Q: One valine on a strand of this bacterial FeoA-like protein offers the nanobody both a hydrophobic side chain and a backbone hydrogen bond. What surrounds it?

The target is: MTASTLATSPLNTTARITDLKGDKVIVSRLREIGFVRGEEVQVRGRAPFGEPILVEIRGAVVALRKTEALCVQL

The starting nanobody is: QVQLVETGGGLVQPGGSLKLSCAASGSTSGIDMMGWYRQAPGKQRELVATMVDGTFTISEDSVKGRFTISRDNAKNTVYLQMNSLKPEDTAVYYCNAMYRYNLRARYWGQGTQVTVSS

Predicted structure:
């Protein structure tokens, strides 16, 4: 099943961003570091308590809160 | 701001071991994610292993069981113990440090060369 947001994406599965939706401040921050439509992303891990969610984008792994990952539509 | 210095690279025969160190200095308060990436000639930089808070780790499947990441918080130093080295592990190894959830504060070292050759 294809995940609808980055928060639920299967581990180590490349997906492409279709849109960013949600809190305006969060969305702006995500765009500044490269979370944009068409960019490929991959969830590399999730910590046991729901965050951080470790996401690979543009060759580096970043740590997202669950609320941030929910903003990234796939 | 934050400077990262990698040490421990070198030339080693297949099956050998190396231990890489990366020391962070400068404004290091609050750094809680440190890790290792590598870049082989003609390839893109790839994750090797990273650690959050010294407890939660992820690593590439190709290095699991052979490479171990560890961290000494008192020294702001992350280590990569590399065992059972293979020619495919040849690369420049880069240290990375960041503040969890601060997406703009990411730091990279200069890199250290690891060469695995018969």
């Amino acid at each position: 099943m294809t995940a609808s947001t980055l928060a639920t994406s299967p581990l180590n599965t490349t997906a492409r961003i279709t849109d960013l939706k949600g809190d305006k401040v969060i969305v702006s921050r995500l765009r500044e570091i490269g979370f944009v439509r068409g960019e490929e992303v991959q969830v590399r891990g999730r910590a046991p308590f729901g965050e951080p969610i470790l996401v690979e984008i543009r060759g580096a792994v970043v740590a997202l809160r669950k609320t941030e990952a929910l903003c990234v539509q796939l | 701001q934050v400077q990262l210095v990698e040490t421990g690279g070198g030339l080693v025969q297949p099956g050998g071991s190396l231990k890489l160190s990366c020391a962070a200095s400068g404004s290091t308060s609050g750094i809680d994610m440190m890790g290792w990436y590598r870049q082989a000639p003609g390839k893109q930089r790839e994750l090797v292993a990273t650690m959050v808070d010294g407890t939660f780790t992820i690593s590439e499947d190709s290095v699991k069981g052979r490479f171990t990441i560890s961290r000494d918080n008192a020294k702001n130093t992350v280590y990569l113990q590399m065992n059972s080295l293979k020619p495919e592990d040849t690369a420049v190894y880069y240290c990375n440090a960041m503040y969890r959830y601060n997406l703009r504060a990411r730091y990279w070292g200069q890199g250290t060369q690891v060469t695995v050759s018969s």

A: That is target V61, with each chain numbered sequentially rather than by an antibody scheme. Binder M33, Y37 and L47 gather around it, and Y37 makes the hydrogen bond. The binder's CDR2 loop covers target L54, while CDR3 reaches toward the helical E32 and I33. Every structure and binding effect here comes from prediction, so each is a plausible guess and none is a measurement.

Q: What does the binder variant I58->P + R100->L + L103->I do?

A: Predicted binding is greatly reduced, with no reliable placement on the target. Originally, I58 in CDR2 touches target R44 and L54, while R100 and L103 in CDR3 cover target P52, I33, V62 and L64. Proline may distort the backbone, but no mutation can be singled out.

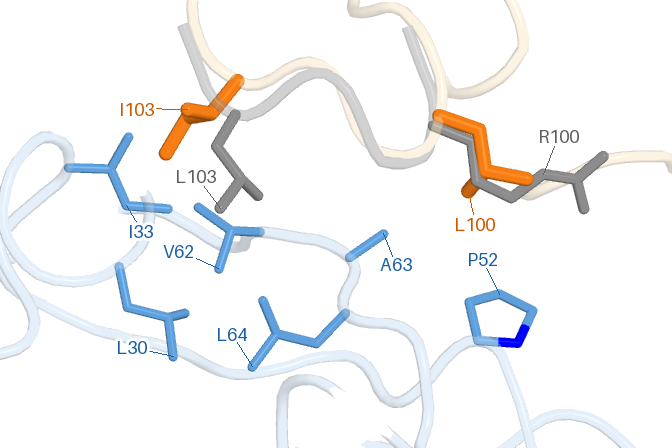
Binder L103->I + R100->L near target I33, P52 and V62, with old side chains gray, new ones orange and target residues blue. Here and below, any dashes link polar atoms that lie close in one sampled model; some don't hold up in repeat predictions, and the text doesn't count them.

Q: And I58->T + R100->N + Y101->I?

A: Computed binding goes down sharply, again without a dependable pose. The starting Y101 in CDR3 lies against target P52, A63, L64 and R65, so losing its broad ring may contribute.

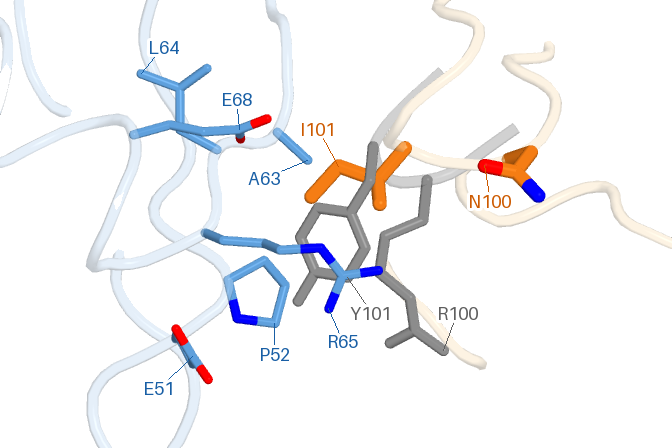
Binder Y101->I + R100->N beside target P52, A63 and R65.

Q: What about F56->Q + Y101->Q + R104->K?

A: Predicted affinity is far lower, and no clear complex emerges. Two aromatic rings go, including F56 in CDR2, which covers target G45, R46, A47 and L54. The arginine paired with target E32 also changes. Flexible, polar glutamines probably replace flat packing surfaces poorly.

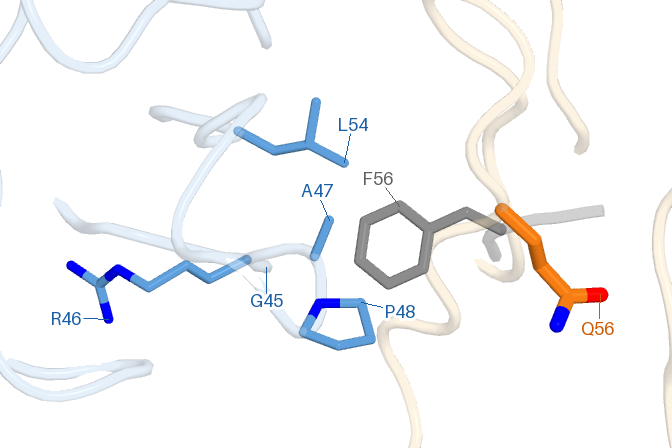
Binder F56->Q beside target G45, R46, A47 and L54.

Q: How does Y101->H fare?

A: Predicted binding is weaker. Histidine touches and hydrogen-bonds to target R65 but gives up P52, A63 and L64. Apparently that bond does not repay the lost packing.

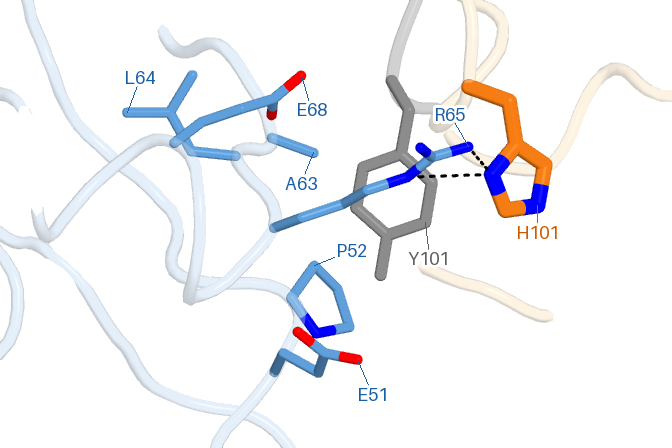
Binder Y101->H near target P52, A63, L64 and R65.

Q: And I58->V?

A: It is predicted to be harmless, with no clear gain, so the start remains the reference. Valine is one carbon smaller yet still reaches target R44 and L54.

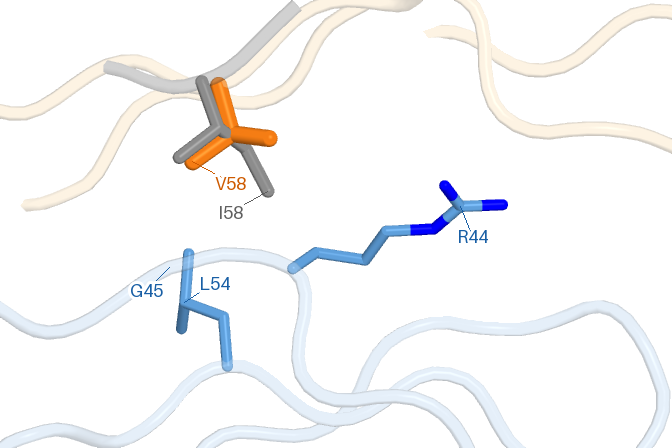
Binder I58->V beside target R44 and L54.

Q: What happens with G54->D in CDR2, combined with M98->Q + R106->N in CDR3?

A: Predicted binding is essentially unchanged, and the reference stays. Where M98 only grazes target V61 and V62, Q98 hydrogen-bonds to the V61 backbone. N106 loses arginine's contact with target V62, and binder position 54 makes no lasting contact either way. Gain and loss may cancel.

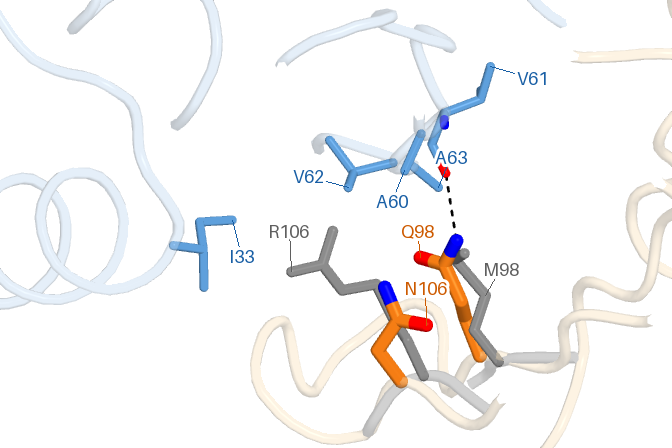
Binder M98->Q + R106->N near target A60, V61 and V62.

Q: What about D32->Y + I58->V + L103->R?

A: Predicted binding is improved, and this variant becomes the reference. Y32 in CDR1 rests on target A63, whereas aspartate has no steady partner. R103 touches target I33 and V62 as leucine does, but trades L64 for a hydrogen bond to the A63 backbone and a salt bridge with E68. Arginine's long stem and charged tip seem suited to this mixed surface. Since I58->V alone is neutral, the gain probably comes from one or both of the other mutations.

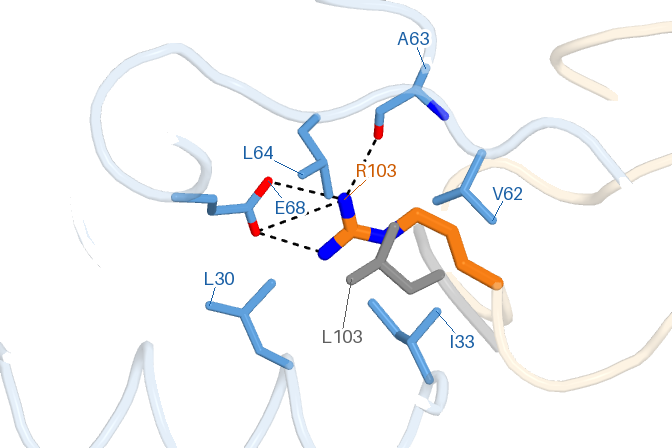
Binder L103->R among target I33, V62, A63 and E68.

Q: From there, what does M33->L + F56->L + V58->L do?

A: Computed binding goes down steeply. L33 in CDR1 keeps methionine's contacts with target V61 and V62. However, L56 loses target A47 and P48, and L58 exchanges target L54 for V61. A poorer CDR2 fit is a plausible cause.

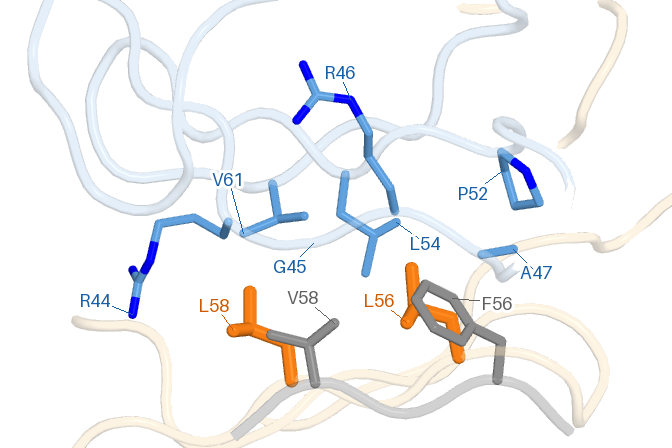
Binder F56->L + V58->L near target R44, A47, L54 and V61.

Q: And M33->I + V58->F + M98->Y?

A: This set is predicted to be very harmful. All three positions keep their partners, and binder I33 adds target A63, but R103 loses its links to target V62, A63 and E68. The bulkier rings may push CDR3 out of position.

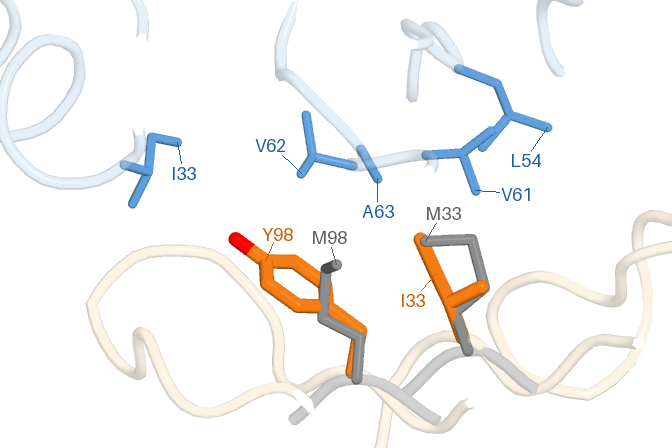
Binder M33->I + M98->Y beside target V61, V62 and A63.

Q: How about T57->S + M98->Q + R106->K?

A: Predicted affinity is higher, making this the reference. Q98 replaces packing against target V62 with a hydrogen bond to the V61 backbone, a natural role for an amide. K106 stays on target A60 without arginine's bonds to the backbone of target I57 and R58. Binder position 57 has no steady contact before or after. Q98 also appears in an earlier neutral variant, so it cannot simply take the credit.

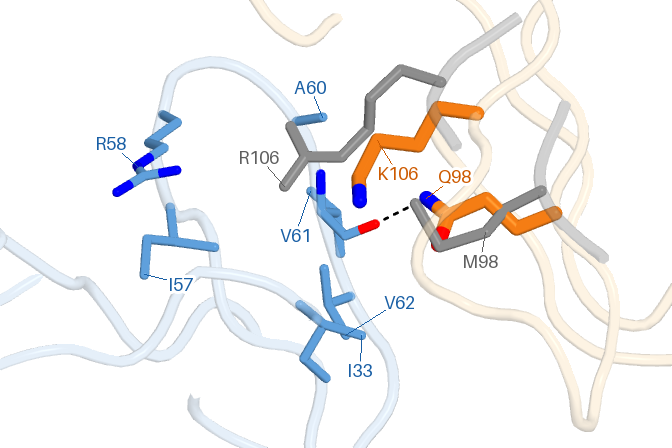
Binder R106->K + M98->Q near target I57, R58, A60 and V61.

Q: What does V52->T do in CDR2?

A: Predicted binding is stronger, and the mutation joins the reference. Valine lies against target P52 and L54, while the similarly sized but more polar threonine only brushes P52. Elsewhere, binder M33 shifts from target V61 and V62 to A63, and framework W108 meets target A60. These contacts do not clearly explain the gain.

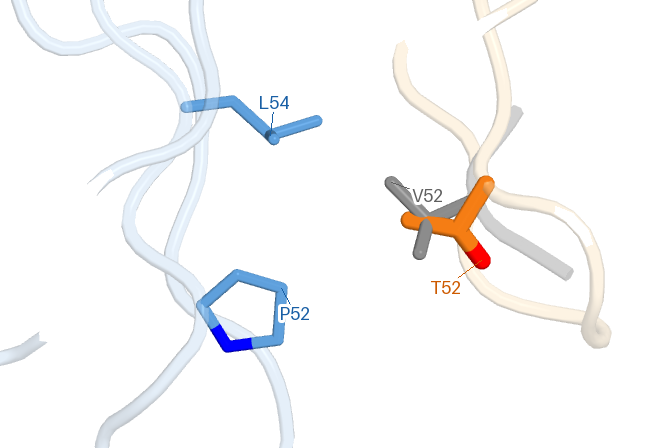
Binder V52->T beside target P52 and L54.

Q: And M33->W + F56->K + R103->A?

A: Predicted binding is much weaker, and the nanobody sits differently. W33 spreads over target P52 and A63 through R65, while K56 leaves the phenylalanine's patch to pair with target E51. A103 meets target V61 and A63 but cannot form the salt bridge with E68. The new contacts apparently fail to replace the old.

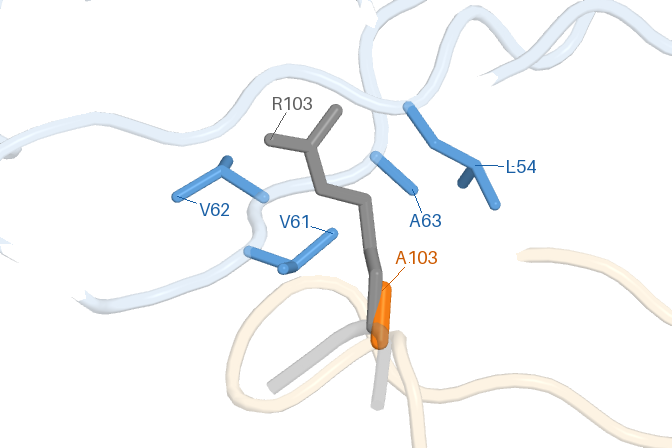
Binder R103->A near target V61 and A63, with the old binder laid onto the new pose.

Q: What about Y32->S + M33->T + R104->K?

A: Predicted affinity is much lower. S32 loses target A63, T33 gives up target L54 while bonding to the V61 backbone, and K104 only skims target E32, where arginine packs. Binder Q98 and R103 also lose their hydrogen bonds to the target backbone, suggesting that the smaller side chains unsettle their neighbours.

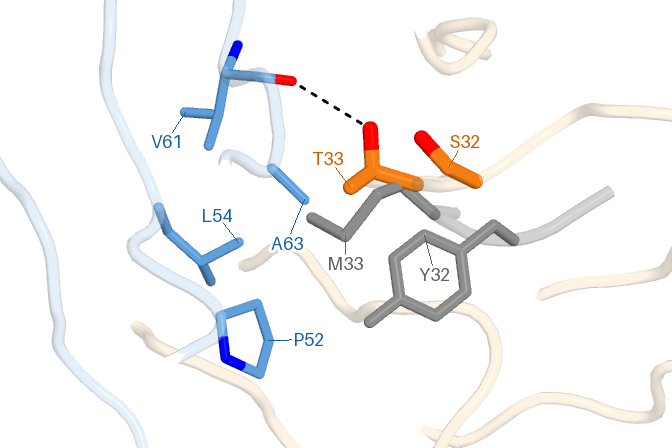
Binder M33->T + Y32->S near target L54, V61 and A63.

Q: How does V58->L fare alone?

A: Predicted binding is greatly reduced. Leucine still touches target R44 and L54, but binder L47 loses target R44 and K106 loses target A60. Since isoleucine and valine are interchangeable earlier, shape seems to matter: both are hydrophobic and branch next to the backbone, whereas leucine branches farther out.

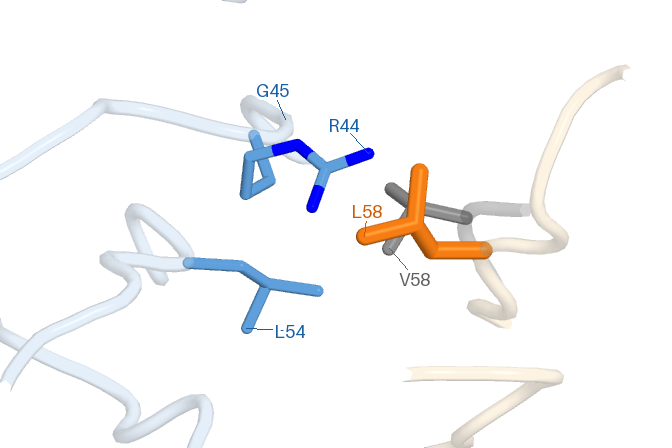
Binder V58->L beside target R44, G45 and L54.

Q: And K106->N?

A: Computed binding goes down. The shorter asparagine scarcely reaches target A60, and binder W108 loses that contact too. Lysine's longer chain probably helps, although N106 is tolerated in an earlier combination.

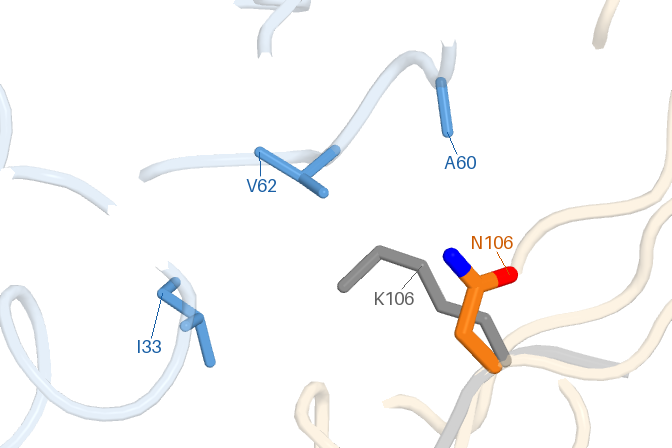
Binder K106->N near target A60 and V62.

Q: What does Y101->L do?

A: It is predicted to be harmful. In the reference, tyrosine only grazes target R65, while leucine contacts target R29, L30, I33 and E68. Meanwhile, binder R103 loses target I33 and its bond to A63, and binder R100 approaches the likewise positive target R65. Leucine seems to gain contacts at its neighbours' expense.

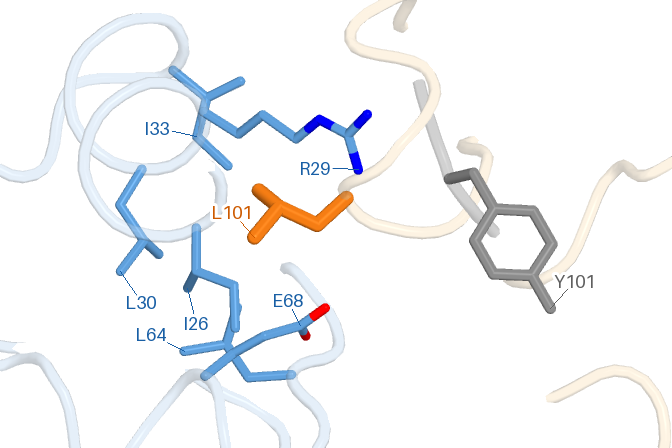
Binder Y101->L near target R29, L30, I33 and E68, with the old binder laid onto the new pose.

Q: Which design comes out best overall?

A: The one carrying D32->Y + V52->T + T57->S + I58->V + M98->Q + L103->R + R106->K, whose predicted binding is far stronger than the start's.

Its sequence is: QVQLVETGGGLVQPGGSLKLSCAASGSTSGIYMMGWYRQAPGKQRELVATMTDGTFSVSEDSVKGRFTISRDNAKNTVYLQMNSLKPEDTAVYYCNAQYRYNRRAKYWGQGTQVTVSS

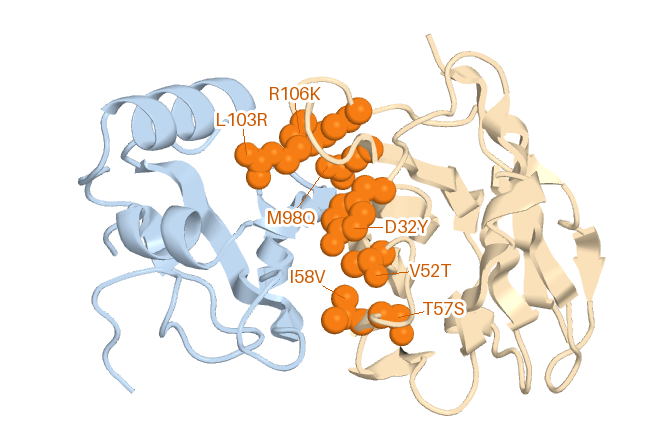
The whole final complex, with the target pale blue, the binder pale orange and side chains that differ from the start as orange spheres.

Q: So what does this target want from a binder?

A: The predictions favor hydrogen bonds to the backbone of the target strand from A60 to L64, surrounded by close packing. Binder Y37 and Q98 bond to target V61, and the long, positive R103 bonds to target A63 while pairing with E68. Binder Y32 and M33 cover target A63, L47 and T50 cover target V61, and K106 and W108 cover target A60. Binder R104 rests on target E32.

Around target L54, they favor an aromatic ring at binder position 56, valine or isoleucine at 58, and threonine over valine at 52. They disfavor leucine at 58, shortening K106 to asparagine, replacing Y101 with histidine or leucine, and combinations that strip away aromatic rings or dislodge R103.